The binder covers a stretch of exposed beta strand on its target, a glycosyltransferase 2-like domain-containing protein from Hyphomicrobiales, together with the neighbouring loops and helices. This surface mixes charged and polar side chains with aromatic and aliphatic ones.

The target sequence, which may be one domain of the protein: MLDADDEWYPDKLQRQFDRITSLREAGRDVSKLMVCGNIHHVDLDKGTERVKNFYVGYGEAGYGLARVLKGDNTPISQLAIMQTAFKRQIGDFDPALKRAQDWDYLIRFFRLGGWIEFLPSPPLAIFNFARGGRDADVVRSCMMAVIDKHLEAYTEAGVDPDAVRVSVQGYIDSFKEDFAS

The starting design, a helical minibinder of 70 residues: MSITQEEFAALIARLEAELAGRDEPRLEEARLRLDDLKYQLKQRRRGDPMEYDEAAVEYDVERIRELLAQ

A model of the two together, with the target as the first chain:
Amino acid sequence: MLDADDEWYPDKLQRQFDRITSLREAGRDVSKLMVCGNIHHVDLDKGTERVKNFYVGYGEAGYGLARVLKGDNTPISQLAIMQTAFKRQIGDFDPALKRAQDWDYLIRFFRLGGWIEFLPSPPLAIFNFARGGRDADVVRSCMMAVIDKHLEAYTEAGVDPDAVRVSVQGYIDSFKEDFAS
Amino acid sequence: MSITQEEFAALIARLEAELAGRDEPRLEEARLRLDDLKYQLKQRRRGDPMEYDEAAVEYDVERIRELLAQ
């Protein structure tokens, strides 16, 4: 049985760097590019596994920000490859957020002109998931704080933050169902 | 894609049938993606807009078909 540590597939970095090279050779400005992909998701509690897809977008203007503001299937930043200079411009995870720090980070990434290239297949890594230690009230509170923090971005992108708050509550409700054994 | 929950379940069943009894190594990814489709149907039935991802569904379907066609 695999332990809780994540494992990279052997060719992960090569595939990510090859895509960056290909995009640069095609004339794209890769300075704000994040290269992500899907993972082989192992649910240790249920004994199931699947491919978990993250946002499949190709840097269309405005599309990424509006999507991330809605909270739709955000990428796992630990798998991302991105230039250090841009990481420095975005800054660190918000230390006030115990949860949803990745969501906040991606919103900031897109607000600064970041764009994502998604590697379709095969998955980049194995991620072993266990539900222990999650607190639904903390998750909800942090997600609501992310929305509140970025209200200006919601206005600029034409995304209704109240609709997103409703979606967050639906997510939290399903999250509690998964904990009810 | 614009399909009903019933159409989505039927699509999953058809793809599962096409994968049945095949053991080619490249089709292991297709089985994991089929399991993602089952996960997505569950989230759609729950009405969970943050976990249901129509773009991921479309991608999984197309990728499974590509793998089957090889």
């Amino acid at each position: 049985m695999l332990d809780a540590d994540d494992e990279w597939y052997p060719d992960k970095l090569q595939r990510q760097f090859d895509r960056i090279t290909s995009l640069r050779e095609a004339g794209r400005d890769v300075s704000k590019l994040m290269v992500c992909g899907n993972i082989h998701h192992v649910d240790l509690d249920k004994g199931t596994e699947r491919v978990k897809n993250f946002y499949v977008g190709y840097g269309e203007a405005g599309y990424g920000l509006a999507r991330v503001l809605k909270g739709d299937n955000t990428p796992i930043s630990q798998l991302a490859i991105m230039q250090t200079a841009f990481k420095r411009q975005i800054g660190d995870f918000d230390p006030a957020l115990k949860r949803a720090q990745d969501w906040d980070y991606l919103i900031r990434f897109f607000r600064l002109g970041g764009w994502i290239e998604f590697l379709p297949s095969p998955p980049l890594a194995i991620f072993n998931f266990a539900r222990g230690g999650r607190d639904a009230d903390v998750v909800r509170s942090c997600m609501m704080a992310v929305i509140d923090k970025h209200l200006e971005a919601y206005t600029e992108a034409g995304v209704d933050p109240d609709a997103v708050r409703v979606s967050v509550q639906g997510y939290i409700d399903s999250f509690k169902e998964d904990f009810a054994s | 894609m614009s399909i009903t929950q019933e159409e989505f379940a039927a699509l999953i069943a058809r793809l599962e049938a096409e994968l049945a009894g095949r053991d080619e190594p490249r089709l292991e990814e297709a089985r994991l993606r089929l399991d993602d489709l089952k996960y997505q149907l569950k989230q759609r039935r729950r009405g969970d807009p943050m976990e249901y991802d129509e773009a991921a569904v479309e991608y999984d379907v197309e990728r499974i078909r590509e793998l089957l066609a090889q």

All structures and outcomes here come from computational predictions of the interface, and none is measured. Each step applies its substitutions to the baseline, the best design so far.

## Step 1: Leu32Met/Asp36Ser

In the binder's second helix, Leu32 becomes a more flexible methionine and Asp36 a small, neutral serine. The starting design cannot be placed reliably on the target, so neither old residue has assignable contacts. With Leu32Met/Asp36Ser applied, predicted binding is reduced. The variant cannot be placed either, and the baseline stays.

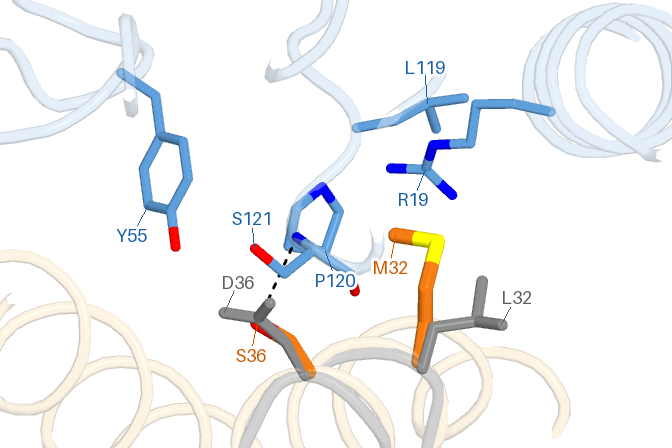
Leu32Met/Asp36Ser in superimposed designs, with old side chains gray, new ones orange and target residues blue, including Tyr55, Pro120 and Ser121. These views use one predicted model apiece and draw its polar contacts as dashes; only those that persist from model to model count as bonds in the text.

## Step 2: Tyr59Ala

Binder Tyr59, in the third helix and without an established partner, is cut back to alanine. The Tyr59Ala variant is expected to bind worse and is dropped. Losing the ring may remove useful packing surface, but there is no dependable complex in which to check this.

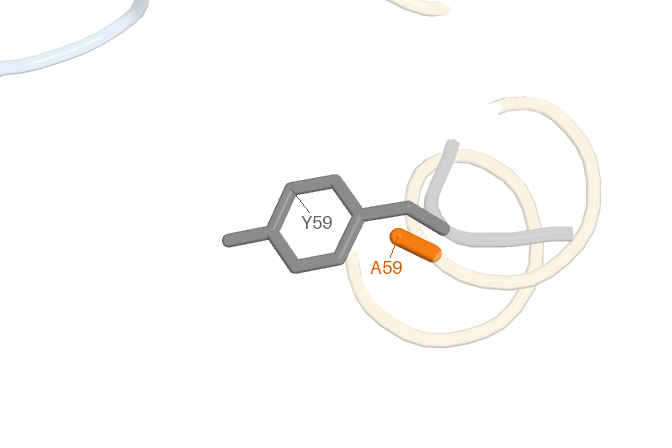
Tyr59Ala in superimposed designs, with no target residue near enough to be drawn.

## Step 3: Glu29Asp/Glu51Val

Binder Glu29 in the second helix is shortened, and Glu51 in the following loop becomes hydrophobic. Neither has defined contacts. The prediction for Glu29Asp/Glu51Val is unfavorable, and the pair is discarded. The binder's position remains uncertain, and the two effects cannot be separated.

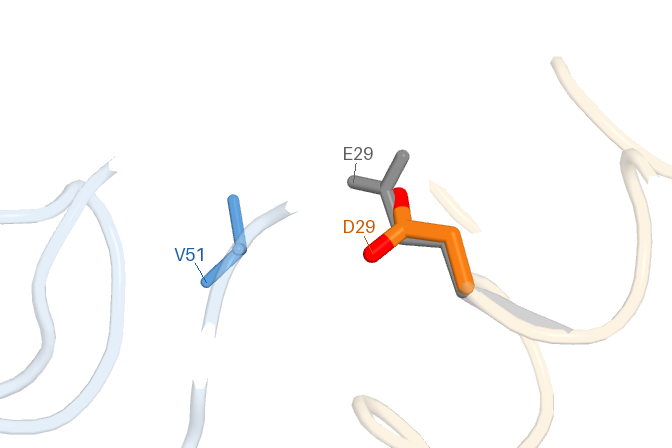
Glu29Asp in overlaid designs, near target Val51.

## Step 4: Glu29Thr/Asp35Tyr/Asp60Glu

Three acidic binder residues with no known partners change: Glu29 and Asp35 in the second helix lose their charge, while Asp60 in the third grows longer. What Glu29Thr/Asp35Tyr/Asp60Glu does is reduce modelled binding. No trustworthy interface emerges to explain why, and the baseline is unchanged.

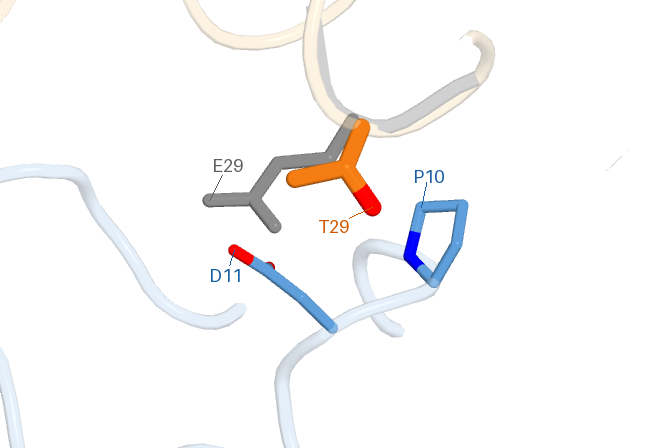
Glu29Thr in overlaid designs, near target Pro10 and Asp11.

## Step 5: Leu32Val/Arg63Phe

Binder Leu32 becomes valine, and Arg63 in the third helix trades its charge for an aromatic ring. Their earlier contacts are unknown. With Leu32Val/Arg63Phe included, the binder is predicted to underperform the baseline, which stands. Valine's poor helix propensity could contribute, though the variant offers no reliable contacts to judge from.

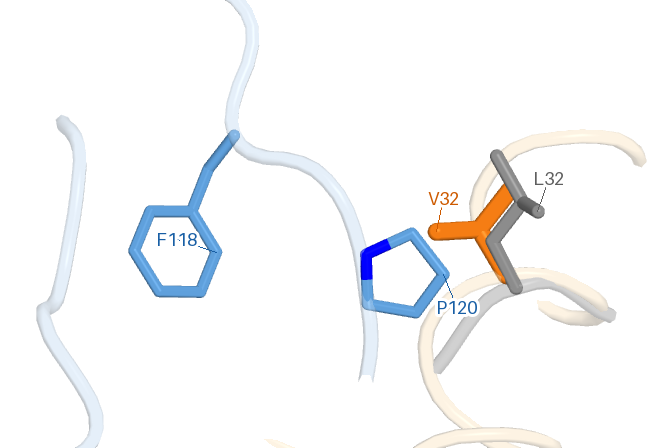
Leu32Val in superimposed designs, beside target Phe118 and Pro120.

## Step 6: Leu32Ala/Glu51Lys/Arg63Tyr

This step trims binder Leu32, reverses the charge of loop residue Glu51 and replaces Arg63 with tyrosine, all at positions without settled contacts. For the Leu32Ala/Glu51Lys/Arg63Tyr variant, computed affinity declines, and it is set aside. Its placement is unresolved. Every replacement of Leu32 so far accompanies a loss, but always alongside other substitutions.

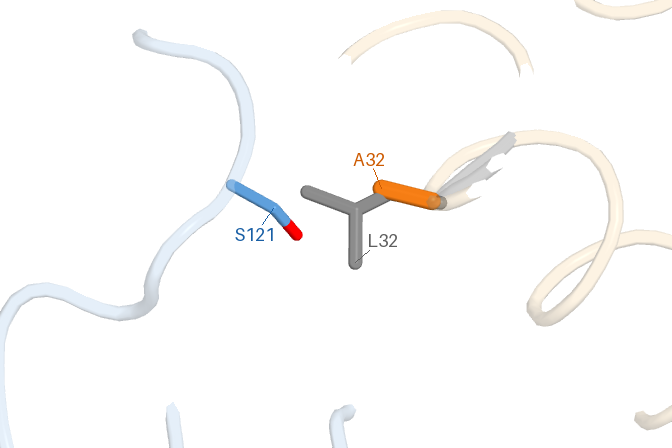
Leu32Ala in superimposed designs, beside target Ser121.

## Step 7: Met50Gln/Tyr59Phe

Binder Met50, in the loop, becomes a polar glutamine, and Tyr59 loses its hydroxyl. What either touches in the baseline is undetermined. With Met50Gln/Tyr59Phe applied, binding is expected to weaken, so neither is kept. The variant has no clear position on the target, and the cost could lie in lost hydrophobic surface, a lost hydrogen-bonding group or both.

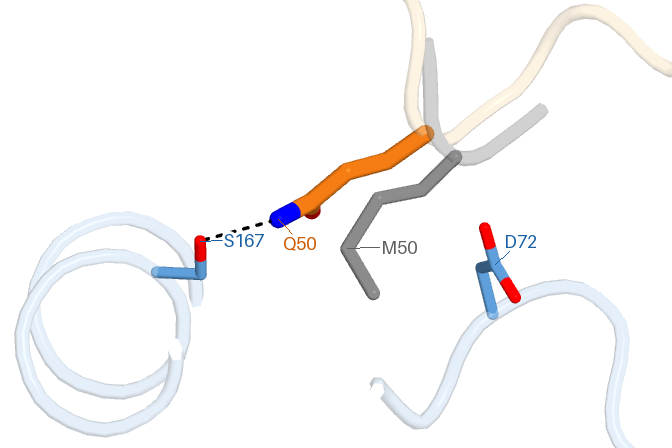
Met50Gln in overlaid designs, with target Asp72 and Ser167.

## Step 8: Glu29Pro

Proline replaces binder Glu29, which still has no identifiable partner. The Glu29Pro variant binds worse in the prediction, leaving the starting design as the baseline. There are no dependable contacts to explain this. Proline removes both the carboxylate and the backbone NH, and may distort the second helix.

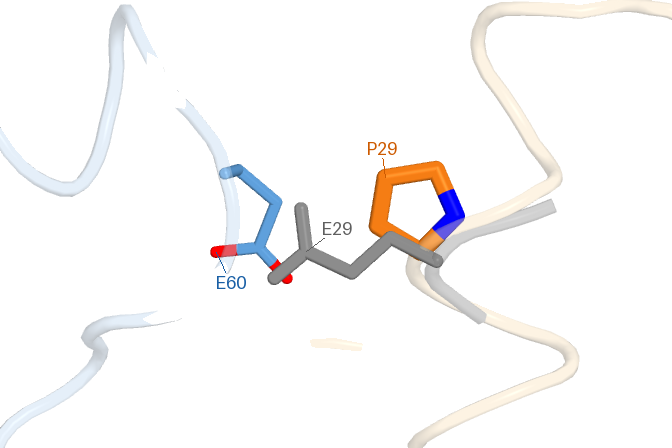
Glu29Pro in overlaid designs, with target Glu60.

## Step 9: Arg33Ile/Asp36Asn

Binder Arg33 and Asp36, about a turn apart on the second helix and without assignable contacts, become a hydrophobic isoleucine and a neutral amide. The prediction for Arg33Ile/Asp36Asn is favorable, and the variant becomes the baseline.

The binder now takes a well-defined position. Its Ile33 rests against target Val51, while Asn36 hydrogen-bonds to target Arg50 and packs against Arg50 and Val51. Neutral side chains may let the helix settle on this strand, and removing Arg33 may relieve repulsion from target Arg50. Neither substitution can be credited alone. Removing the charge at position 36 is no guarantee, since Asp36Ser also does that in step 1.

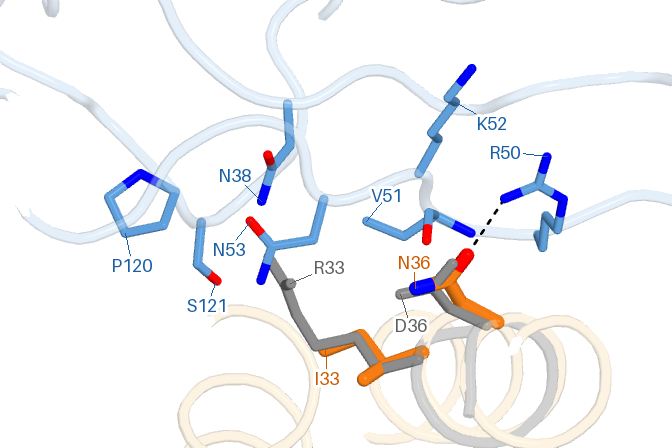
Arg33Ile/Asp36Asn with nearby target residues, including Arg50, Val51, Asn53 and Ser121.

## Step 10: Glu51Pro/Arg63Glu

Binder Glu51, which lies against target Tyr171, becomes proline. Binder Arg63, which touches and hydrogen-bonds to target Ser121, has its charge reversed. What Glu51Pro/Arg63Glu does is sharply reduce predicted binding, and the pair is rejected.

The binder can no longer be placed with confidence. Proline may bend the loop away from target Tyr171, and glutamate lacks arginine's reach and its ability to donate hydrogen bonds. Either change could be responsible.

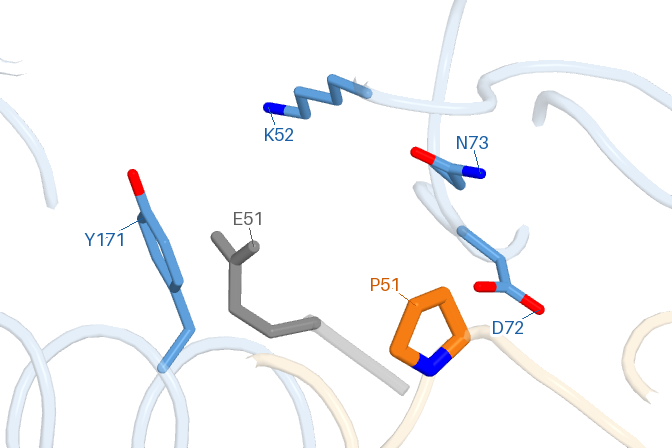
Glu51Pro in superimposed designs, with target Lys52, Asp72, Asn73 and Tyr171.

## Step 11: Tyr39Glu/Tyr59Asn

Two binder tyrosines give way to smaller polar residues. Tyr39, in the second helix, leans on target Arg50, and Tyr59 on target Asn53 and Pro120. With Tyr39Glu/Tyr59Asn included, the binder is predicted to fall far below the baseline, which is retained.

The variant has no reliable binding position. Broad rings suit packing against arginine and proline, so lost aromatic surface is a likely cause, though the share of each tyrosine is unknown. Offering an acid to target Arg50 evidently does not compensate.

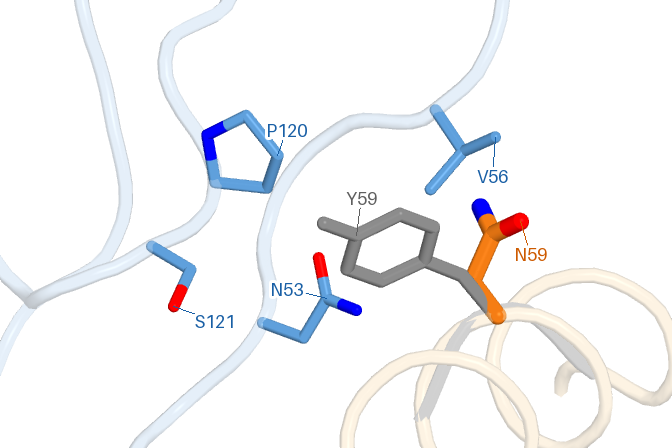
Tyr59Asn in superimposed designs, with target Asn53, Val56, Pro120 and Ser121.

## Step 12: Asp35Asn

Binder Asp35, which sits against target Arg50 from the second helix, is exchanged for its amide. For the Asp35Asn variant, computed affinity improves, and the substitution is carried forward.

Asn35 keeps the Arg50 contact and adds a hydrogen bond to the backbone of target Glu49. The likely reason is that the amide can donate to a backbone carbonyl, which a carboxylate of the same size cannot. Removing negative charge near Glu49 may also help.

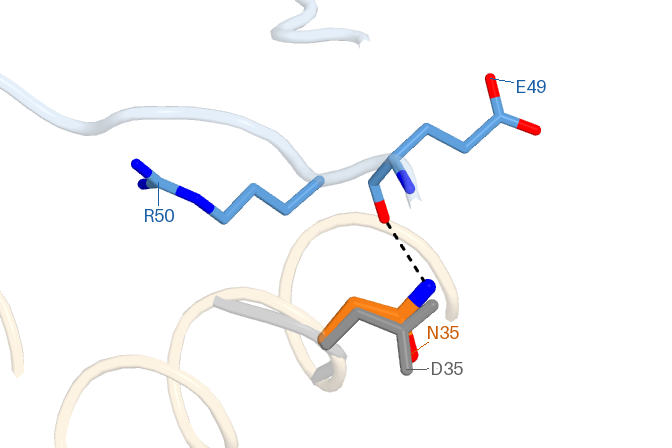
Asp35Asn beside target Glu49 and Arg50.

## Step 13: Asp48Asn/Ala55Gly

Binder Asp48, a loop residue that touches and hydrogen-bonds to target Ser174, becomes asparagine. Binder Ala55 in the third helix, which contacts target Val56, becomes glycine. With Asp48Asn/Ala55Gly applied, predicted binding is enhanced, and both join the baseline.

Asn48 keeps the same contacts with Ser174, while Gly55 only grazes target Tyr55. Binder Arg46 loses its hydrogen bond to the Ser174 backbone, and binder Tyr59 comes off target Asn53. These contacts do not explain the gain. One possibility is that a neutral residue 48 is better tolerated by the target helix carrying Glu177 and Asp178.

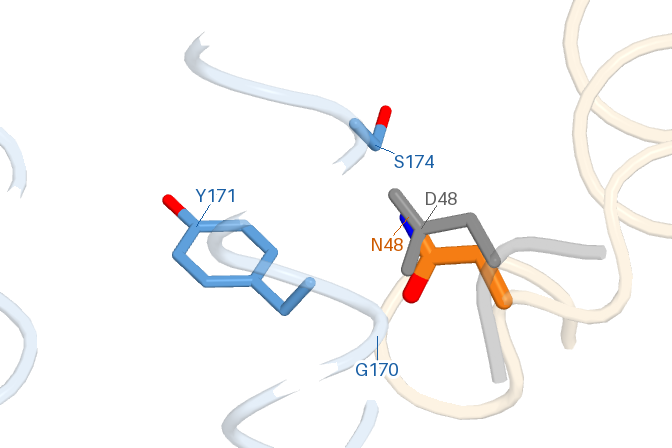
Asp48Asn beside target Gly170, Tyr171 and Ser174.

## Step 14: Ile33Gln/Ala56Ser/Asp60Ser

Binder Ile33, resting on target Val51, becomes glutamine, and Ala56 and Asp60 in the third helix become serines. Both of the latter pack against target Asn53 and hydrogen-bond to it, Ala56 through its backbone. The Ile33Gln/Ala56Ser/Asp60Ser variant is expected to bind better and takes over as the baseline.

Gln33 preserves the Val51 packing and adds hydrogen bonds to target Asn53 and Ser121. Ser56 bonds to Asn53 through both backbone and side chain, and Ser60 bonds to it too. Binder Tyr59 shifts from target Pro120 onto Asn53 and Ser121, bonding to the latter's backbone. Meanwhile, binder Glu29 leaves target Pro122, and binder Asp53 loses a salt bridge with target Arg67. The richer polar network plausibly outweighs these losses, although no substitution is tested alone.

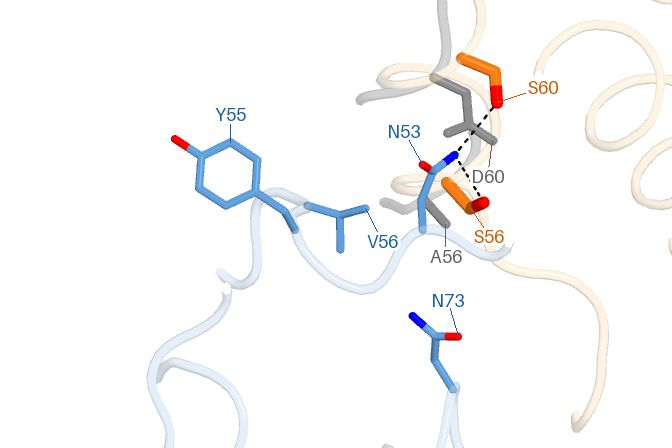
Ala56Ser/Asp60Ser with target Asn53, Tyr55, Val56 and Asn73.

## Step 15: Ser56Gly

Binder Ser56, whose backbone and hydroxyl both bond to target Asn53, loses its side chain. The prediction for Ser56Gly is essentially no effect, so the baseline keeps serine.

Gly56 retains the backbone hydrogen bond. Binder Arg46 regains its bond to the backbone of target Ser174, while binder Gln33 loses its bond to target Ser121. Either the hydroxyl contributes little or these shifts offset its loss.

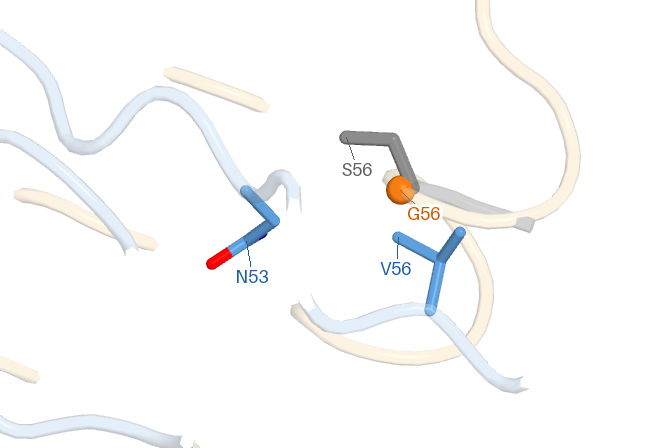
Ser56Gly beside target Asn53 and Val56.

## What the target wants

The best design is that of step 14, which is predicted to bind far better than the start and differs from it by Arg33Gln/Asp35Asn/Asp36Asn/Asp48Asn/Ala55Gly/Ala56Ser/Asp60Ser.

Its sequence: MSITQEEFAALIARLEAELAGRDEPRLEEARLQLNNLKYQLKQRRRGNPMEYDEGSVEYSVERIRELLAQ

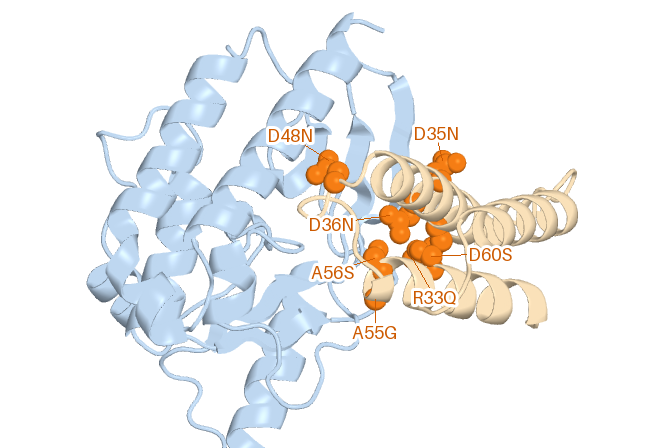
The whole final complex, with the target pale blue, the binder pale orange and side chains that differ from the start as orange spheres.

Along target Glu49 to Asn53, the predictions favor neutral hydrogen-bonding side chains: amides at binder positions 33, 35 and 36, and serine at 60. Only Asn35 has its benefit shown in isolation. Position 33 should also pack on target Val51, as both isoleucine and glutamine do. Position 56 accepts serine or glycine, with its backbone engaging target Asn53.

The predictions also favor keeping the larger residues around this network. Binder Leu32 packs against target His40 and Glu49 to Val51, and its backbone bonds to that of Val51. Binder Tyr39 covers target Arg50, binder Tyr59 meets target Asn53, Tyr55 and Ser121, and binder Glu29 and Arg63 also reach Ser121.

On the helical side of the site, binder Met50 nestles among target Gly71, Trp103, Met143, Ser167, Val168 and Tyr171, suggesting a need for a hydrophobic side chain. Binder Asn48 bonds to target Ser174. Binder Lys42 and Arg46 form salt bridges with target Asp178, and Arg46 with Glu177 as well, though neither basic residue is varied.

The combinations to avoid most are the replacement of both interface tyrosines with smaller polar residues, and proline at 51 together with glutamate at 63. Overall, the predictions favor a binder that keeps its aromatic and hydrophobic contacts while presenting amides and hydroxyls, in place of aspartates, to the target strand and its adjoining loop.